# Side-chain changes in a minibinder directed at SirA

A tryptophan lies at the end of a strand in the target site, just before a long loop rich in hydrophobic residues. The target is the sporulation inhibitor of replication protein SirA from Paenisporosarcina, and the starting design was a 91-residue minibinder. All structures and outcomes below came from a prediction model and may not reflect real binding.

Target sequence: MRTYKIFHIKKAYQPFVLGREKMLQEILGRDNMQSNQDHNEMTYVCEKIDEEFIKQSLERKLSRLFSHNEQDMHKLLLEHPLKGSIQMKFEPYCVHVWCKGSHMLDLDLFAGFSDSSDCYMAFQQEEASFGWLKPIKVGSIHSFTEILDFA

Starting binder: HDYSYNSFFAYIIFTDPNGKTIKATLELIDKDDDEAVLGVALTSDDDEDYDYDSEVRLVKEDGKWYLKTKNGNVIELSDEVAEAIKRRLGL

The predicted pose of the binder on its target:
Amino acid sequence: MRTYKIFHIKKAYQPFVLGREKMLQEILGRDNMQSNQDHNEMTYVCEKIDEEFIKQSLERKLSRLFSHNEQDMHKLLLEHPLKGSIQMKFEPYCVHVWCKGSHMLDLDLFAGFSDSSDCYMAFQQEEASFGWLKPIKVGSIHSFTEILDFA
Amino acid sequence: HDYSYNSFFAYIIFTDPNGKTIKATLELIDKDDDEAVLGVALTSDDDEDYDYDSEVRLVKEDGKWYLKTKNGNVIELSDEVAEAIKRRLGL
Repeated sequence: MRTYKIFHIKKAYQPFVLGREKMLQEILGRDNMQSNQDHNEMTYVCEKIDEEFIKQSLERKLSRLFSHNEQDMHKLLLEHPLKGSIQMKFEPYCVHVWCKGSHMLDLDLFAGFSDSSDCYMAFQQEEASFGWLKPIKVGSIHSFTEILDFA
Repeated sequence: HDYSYNSFFAYIIFTDPNGKTIKATLELIDKDDDEAVLGVALTSDDDEDYDYDSEVRLVKEDGKWYLKTKNGNVIELSDEVAEAIKRRLGL
């Protein structure tokens, strides 16, 4: 089971956050967000999540083999017969994610966020690690065989 | 217990000559002064899965950065792309 907290970092703060992601992990990645100081820091650094945009982006971009189940207004269950499942809970400033199965599920999920903004960041809870969800464009290649012949 | 370091991967994309996009992650496996060994996972298109248990090397040669595969394929990286990958992997 892989668990993420996903935040939308304000664009104005992205230059200051680069290289300081560990510090943000200490502020945003905590399981307990009960203090007023924790909430103030989150709303200071983060934008509100556009839940409907994210849900619509996932519906457009994911393989049609995914089933989508909105069990209530702020939850989404995504199931793939081969890859596994993604459960999501949307809060105003944070998306909580539980991935079970193939690591490729995580790539499918990340694609849904990167469409709207360069500034989504995920904190993985189990390994206390992080990642920016905007892809790095390496460029054109002549043939998929240059990459696909890894095995 | 104490294994909290660095970004978990660099999320990258390639575009083939037909305009098809392949999405991948690179994870740091090992590093030396001029070389890093990276694990690669690829995202398939909608109805195909690729299960790659593969490694590439991020290598600096003659002032340029490359991704080199086990099969001898070489992808030259711009300085900007190479720096972005290195920053995301903590190199």

Each step made substitutions in the parent, the best binder up to that point, and was judged against it.

## 1. Positions 4, 71 and 81

With Ser4Trp + Asn71His + Val81Tyr in place, the target was predicted to be engaged less well. Ser4 and Asn71 had made hydrogen bonds to the target's Lys22 and Asp149, while Val81 lay against its Val138. The larger rings may have crowded these sites, but the variant could not be placed reliably.

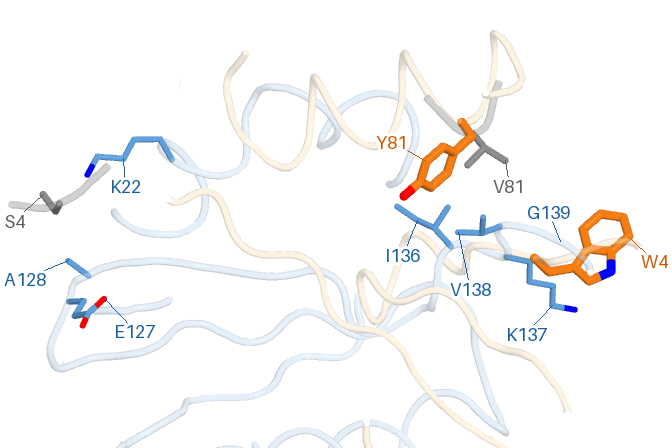
Ser4Trp and Val81Tyr overlaid on the parent's pose near target Lys22 and Val138, with old side chains gray, new ones orange and target residues blue. Each close-up shows one of several predicted models, with close polar atoms joined by dashes; the discussion ignores those that don't recur across predictions.

## 2. Positions 20, 50, 84 and 88

For Lys20Glu + Tyr50Ala + Ala84Ser + Arg88Ser, the predicted verdict on binding was unfavorable. Lys20 had touched the target's Phe144, and Tyr50 had no stable contact. In the binder's helix, Ala84 and Arg88 had covered target Ile136, with Arg88 also reaching Trp132 and the Lys134 backbone. Serines would probably leave this patch exposed, although no reliable pose emerged.

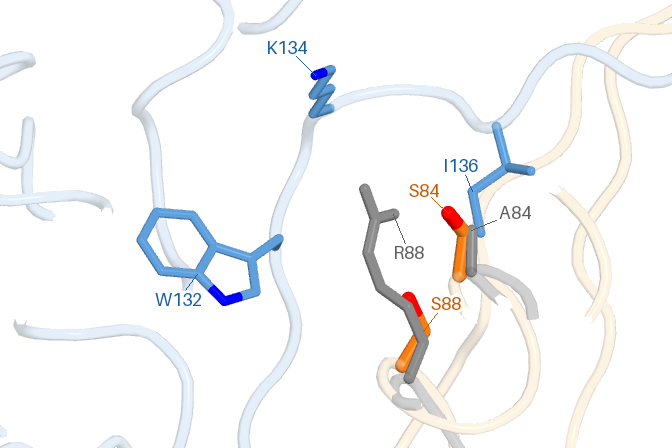
Arg88Ser and Ala84Ser beside target Trp132, Lys134 and Ile136.

## 3. Positions 8, 9, 14 and 20

Phe8His + Phe9Asp + Phe14Asn + Lys20Glu greatly weakened predicted binding. The three phenylalanines had rested on hydrophobic target residues, including Phe110, Phe130 and Val138. Polar groups are costly to bury on such surfaces, which may explain why the model found no convincing complex.

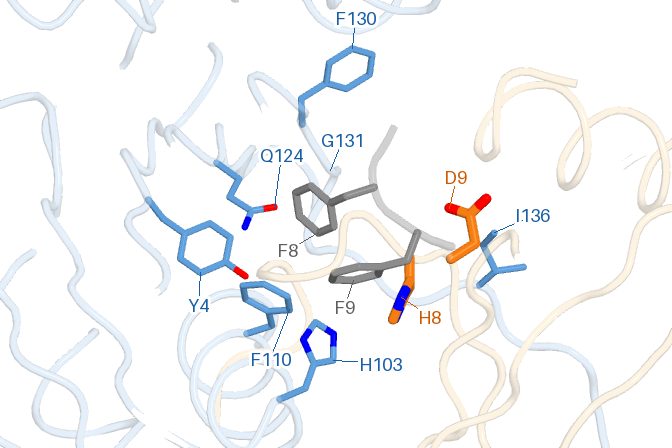
Phe8His and Phe9Asp overlaid on the parent's pose near target Tyr4, Phe110 and Phe130.

## 4. Positions 25, 75 and 90

Thr25Asn + Ile75Leu + Gly90His was predicted to make a far better binder, and the variant became the parent. Leu75 kept the contact with target Ile147 and added Phe144. His90 met the target's Gly19 and hydrogen-bonded to Glu21, where glycine had made no lasting contact. Asn25 only grazed target Leu107, on which threonine had rested. The added contacts plausibly outweighed the losses, but no substitution was tested alone.

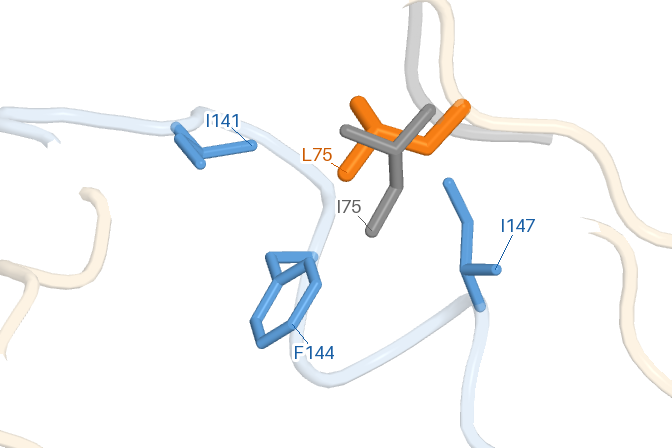
Ile75Leu near target Ile141, Phe144 and Ile147, with the old binder overlaid on the new pose.

## 5. Positions 12, 52 and 88

One would expect the Ile12Gln + Tyr52Val + Arg88Ser variant to bind much more weakly. Ile12 had covered target Ile136 and Val138, and Tyr52 had lain against Leu148 and Phe150. Arg88 was again shortened. All three changes removed nonpolar surface, a possible reason why no dependable pose remained.

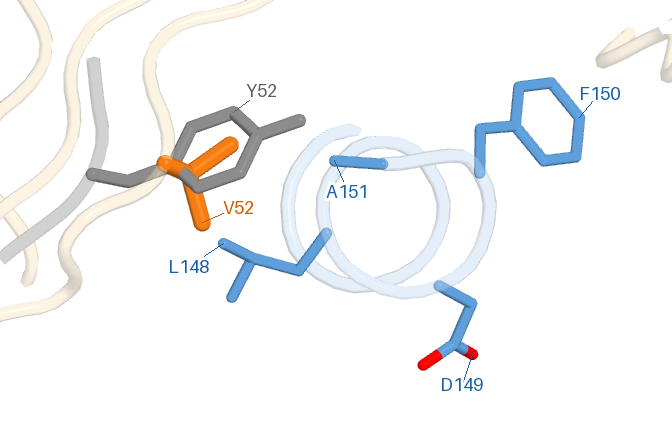
Tyr52Val beside target Leu148 and Phe150.

## 6. Positions 9, 14 and 73

With Phe9His + Phe14Gln + Asn73Asp, modelled engagement was far poorer, and the pose was uncertain. Phe9 had sat among target Phe110, Phe130 and Leu133, and Phe14 against Val138 and Phe144. Both sites probably disfavored polar groups, while Asp73 may have been repelled by the target's Glu146 and Asp149.

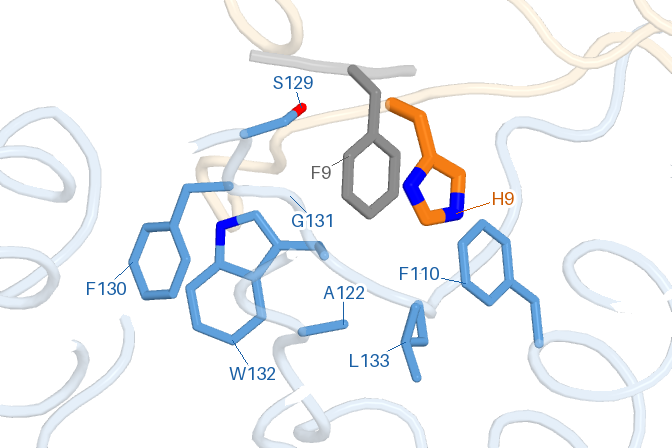
Phe9His overlaid on the parent's pose among target Phe110, Phe130 and Leu133.

## 7. Positions 7, 16 and 41

The computed verdict on Ser7Gly + Asp16Thr + Ala41Asp was favorable, and all three were carried forward. Asp41 settled against target His103, which alanine had only brushed and which could suit an acidic neighbor. Gly7 kept the backbone bond to target Phe130 but lost Ala128 and Ser129, and Thr16 remained peripheral. These contacts did not clearly explain the gain.

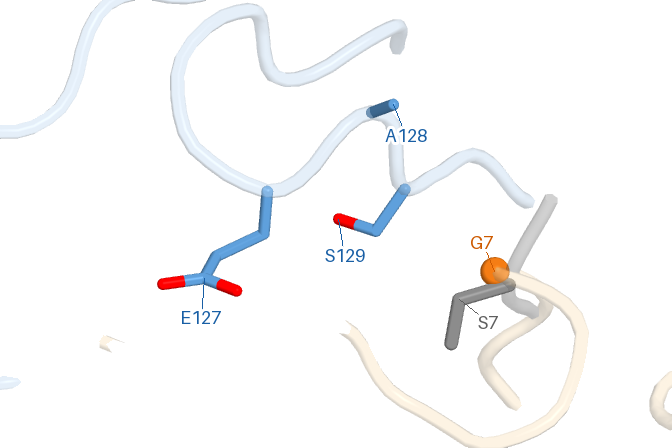
Ser7Gly beside target Ala128 and Ser129.

## 8. Position 14

Phe14Thr sharply weakened predicted binding. The ring in the binder's first strand had spanned target Val138, Ile141 and Phe144. Threonine reached only Val138, gaining a hydrogen bond to its backbone, while the neighboring Thr15 lost two backbone bonds to the target. This lone substitution suggested that the ring both covered the patch and steadied the strand pairing.

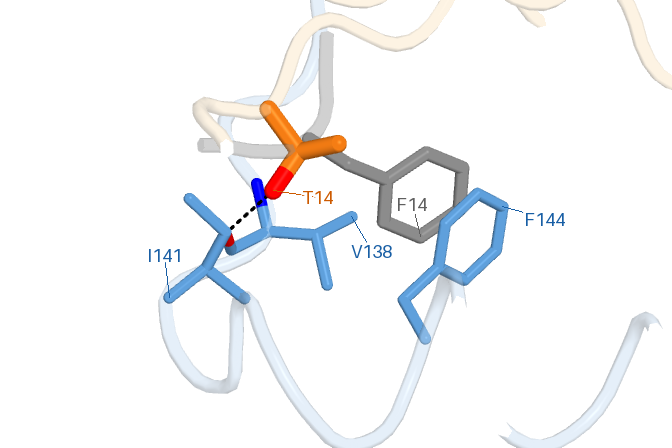
Phe14Thr against target Val138, Ile141 and Phe144.

## 9. Positions 14, 41, 67 and 84

Phe14Trp + Asp41Glu + Leu67Ile + Ala84Val was predicted to leave a much poorer binder, with no trustworthy pose. The original residues had contacted the target's Val138, His103, Phe144 and Ile136, respectively. Three replacements were larger and Ile67 branched nearer the backbone, so crowding was plausible, though no single cause could be isolated.

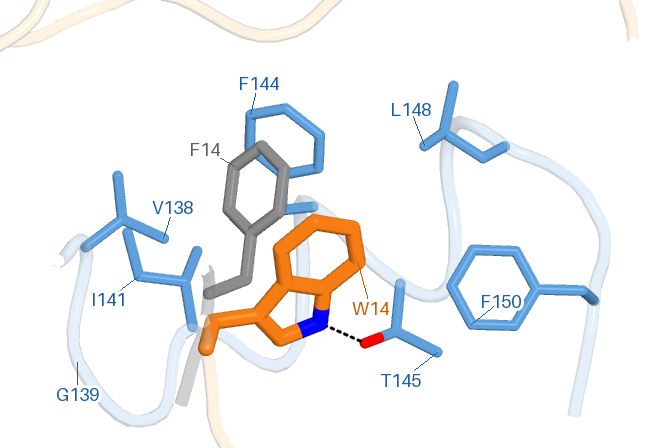
Phe14Trp near target Val138, Ile141 and Phe144.

## 10. Positions 17, 51, 56 and 90

The Pro17Lys + Asp51Ile + Val56Phe + His90Arg variant was expected to bind more tightly and became the parent. Arg90 turned the hydrogen bond with target Glu21 into a salt bridge. Lys17, which has the amide hydrogen that proline lacks, formed a backbone bond with target Ile141. Either could have helped, whereas Ile51 and Phe56 made little or no contact.

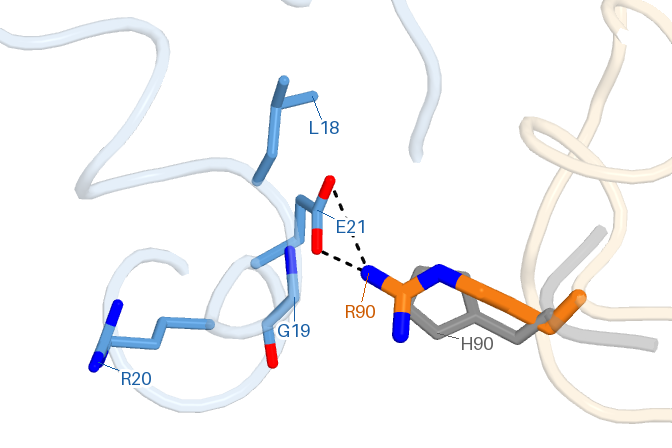
His90Arg beside target Gly19 and Glu21.

## 11. Positions 4, 43 and 47

With Ser4Glu + Thr43Ile + Asp47Gly, the target was engaged less well in the model. Position 4 stayed clear of the target, and Ile43 touched Met104 and Leu107 as threonine had. Gly47 gave up hydrogen bonds to target Ser63 and His80 and a salt bridge with Lys83, making it the likeliest cause.

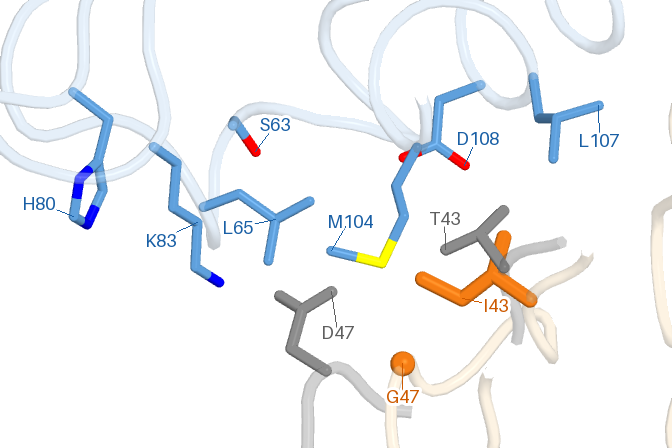
Thr43Ile and Asp47Gly near target Ser63, His80, Lys83, Met104 and Leu107.

## 12. Position 42

Leu42Ala received a favorable binding prediction and was kept. Leucine, in the binder's third strand, had pressed on target Leu148, whereas alanine made only glancing contacts. Elsewhere, Thr16 reached target Ser143, Lys17 gained a backbone bond to His142, and Asp41 met Met104. Removing bulk apparently let the neighboring surfaces fit more closely.

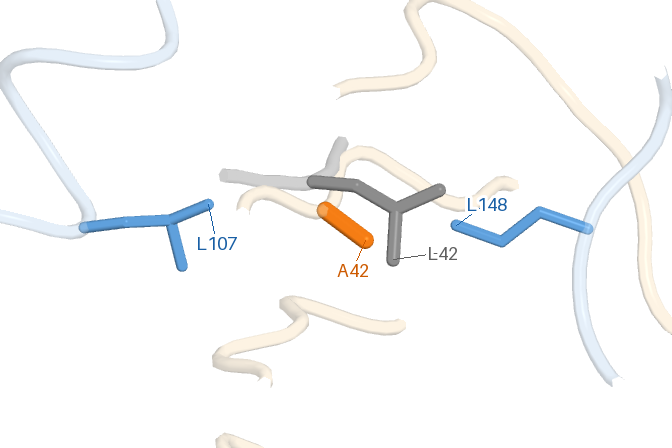
Leu42Ala near target Leu107 and Leu148.

## 13. Positions 42, 44 and 73

Ala42Val + Ser44Asp + Asn73Arg greatly weakened computed binding. Val42 restored the contact with target Leu148, and the new contacts of Thr16 and Lys17 disappeared, consistent with a preference for little bulk here. However, Asp44 also set a charge against target Phe144, and Arg73 lost the hydrogen bond to the Glu146 backbone.

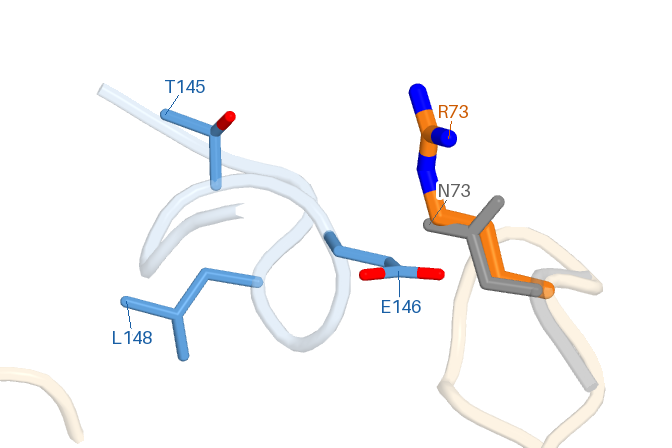
Asn73Arg beside target Thr145, Glu146 and Leu148.

## 14. Positions 9, 47 and 54

Phe9Leu + Asp47His + Ser54Arg was predicted to give a far poorer binder. Leu9 kept its backbone bond to target Phe130 but no longer reached Phe110 or Leu133. His47 replaced the salt bridge to target Lys83 with a hydrogen bond, and Arg54 found no partner. The pose shifted, perhaps because two anchors had loosened together.

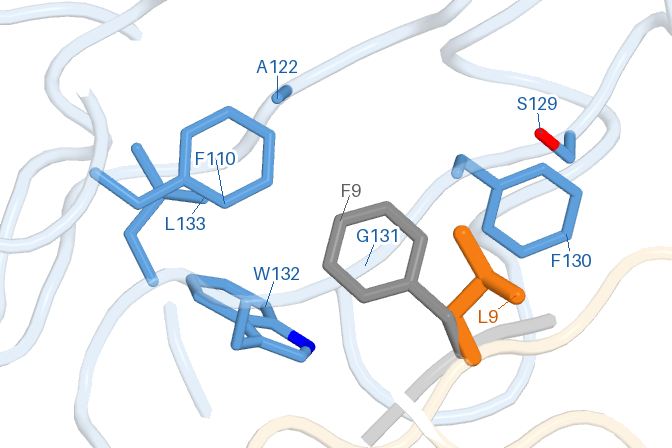
Phe9Leu among target Phe110, Phe130 and Leu133.

## 15. Positions 9, 11, 41 and 75

One would expect Phe9Leu + Tyr11Trp + Asp41Ala + Leu75Ile to bind far less tightly. Trp11 added contact with target Ala111 and a bond to the Leu133 backbone, but Leu9 and Gly7 both lost their backbone bonds to Phe130. Ala41 drew away from target Met104, while Ile75 stayed on Ile141. The weaker backbone pairing may have outweighed what the larger ring offered.

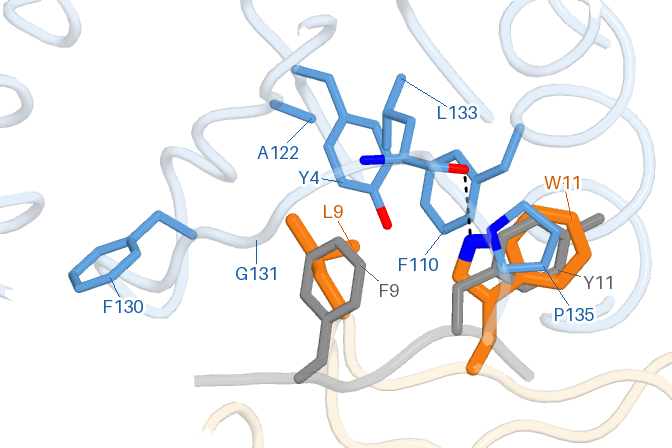
Tyr11Trp and Phe9Leu near target Phe110, Phe130, Leu133 and Pro135.

## 16. Position 8

With Phe8Met, predicted engagement was poorer. Methionine retained target Glu21 and Phe130 but lost Lys22, and binder residues 41 and 52 lost contacts with a target helix. A flat, rigid ring probably supported this loop better than a flexible chain.

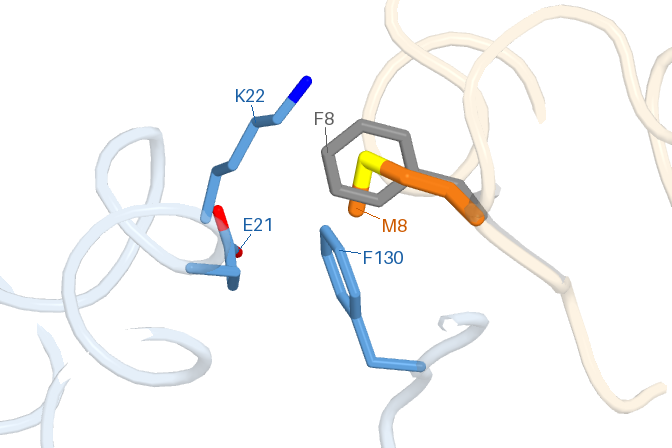
Phe8Met beside target Glu21, Lys22 and Phe130.

## 17. Positions 13, 23 and 88

The predicted verdict on Ile13Tyr + Lys23Phe + Arg88Trp was strongly unfavorable. Tyr13 preserved the strand pairing, but Phe23 forfeited the salt bridge with target Asp108. Trp88 kept Trp132 and Ile136 and added Leu18, yet lost the bond to the Lys134 backbone. Aromatic bulk seemingly could not replace these polar interactions.

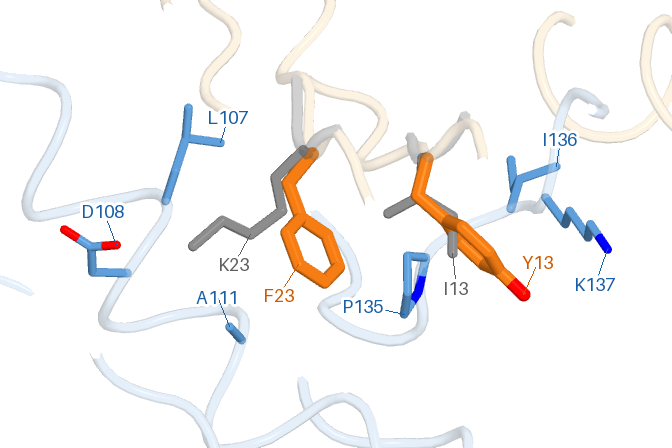
Ile13Tyr and Lys23Phe near target Leu107, Asp108, Pro135 and Lys137.

## 18. Position 15

Thr15Val weakened predicted binding. Both residues made the same backbone bonds to target Gly139 and Ile141, so the contacts did not explain the loss. The similarly shaped threonine may simply have suited an exposed strand edge better.

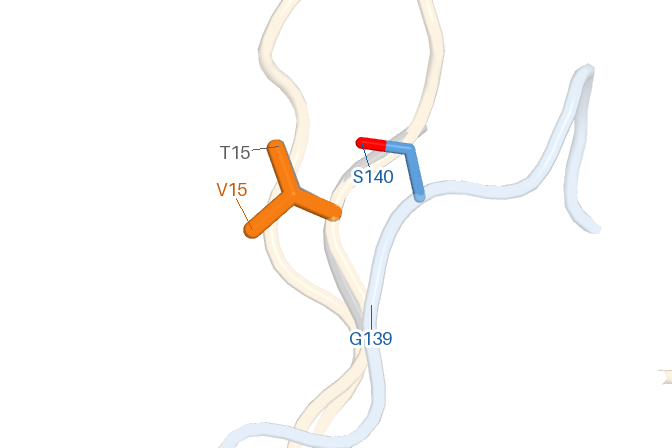
Thr15Val beside target Gly139 and Ser140.

## What the target wants from a binder

The best design came from step 12 and included the substitutions of steps 4, 7 and 10. It was predicted to bind far better than the starting design, with a confidently modelled interface.

Final binder: HDYSYNGFFAYIIFTTKNGKTIKANLELIDKDDDEAVLGVDATSDDDEDYIYDSEFRLVKEDGKWYLKTKNGNVLELSDEVAEAIKRRLRL

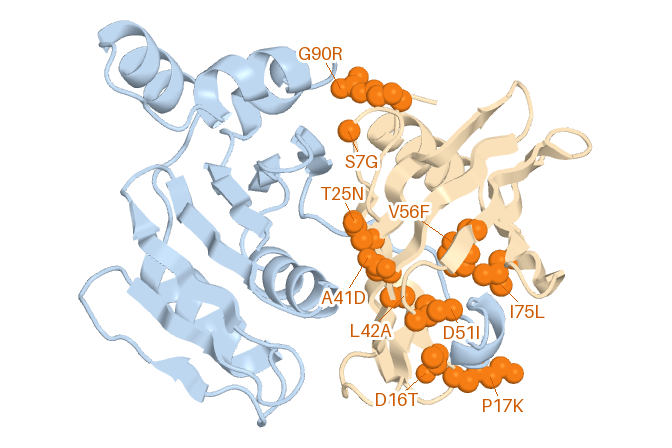
The final complex, with the target pale blue, the binder pale orange and side chains that differ from the start shown as orange spheres.

The predictions favored a binder whose residues 7 to 17 ran along the target from Phe130 to His142, held by backbone hydrogen bonds and hydrophobic side chains. Single substitutions supported phenylalanine at binder positions 8 and 14, threonine at 15 and a small residue at 42.

Combined substitutions gave less direct support for Phe9 against target Phe110 and Leu133, and for nonpolar cover of target Ile136 by Ile12 and Ala84. They also favored Arg88 across the target's Trp132, together with charge pairs joining binder Lys23, Asp47 and Arg90 to target Asp108, Lys83 and Glu21, respectively.

The predictions argued against polar replacements for the interface phenylalanines, extra bulk at position 42, and exchanging salt bridges or backbone bonds for larger rings.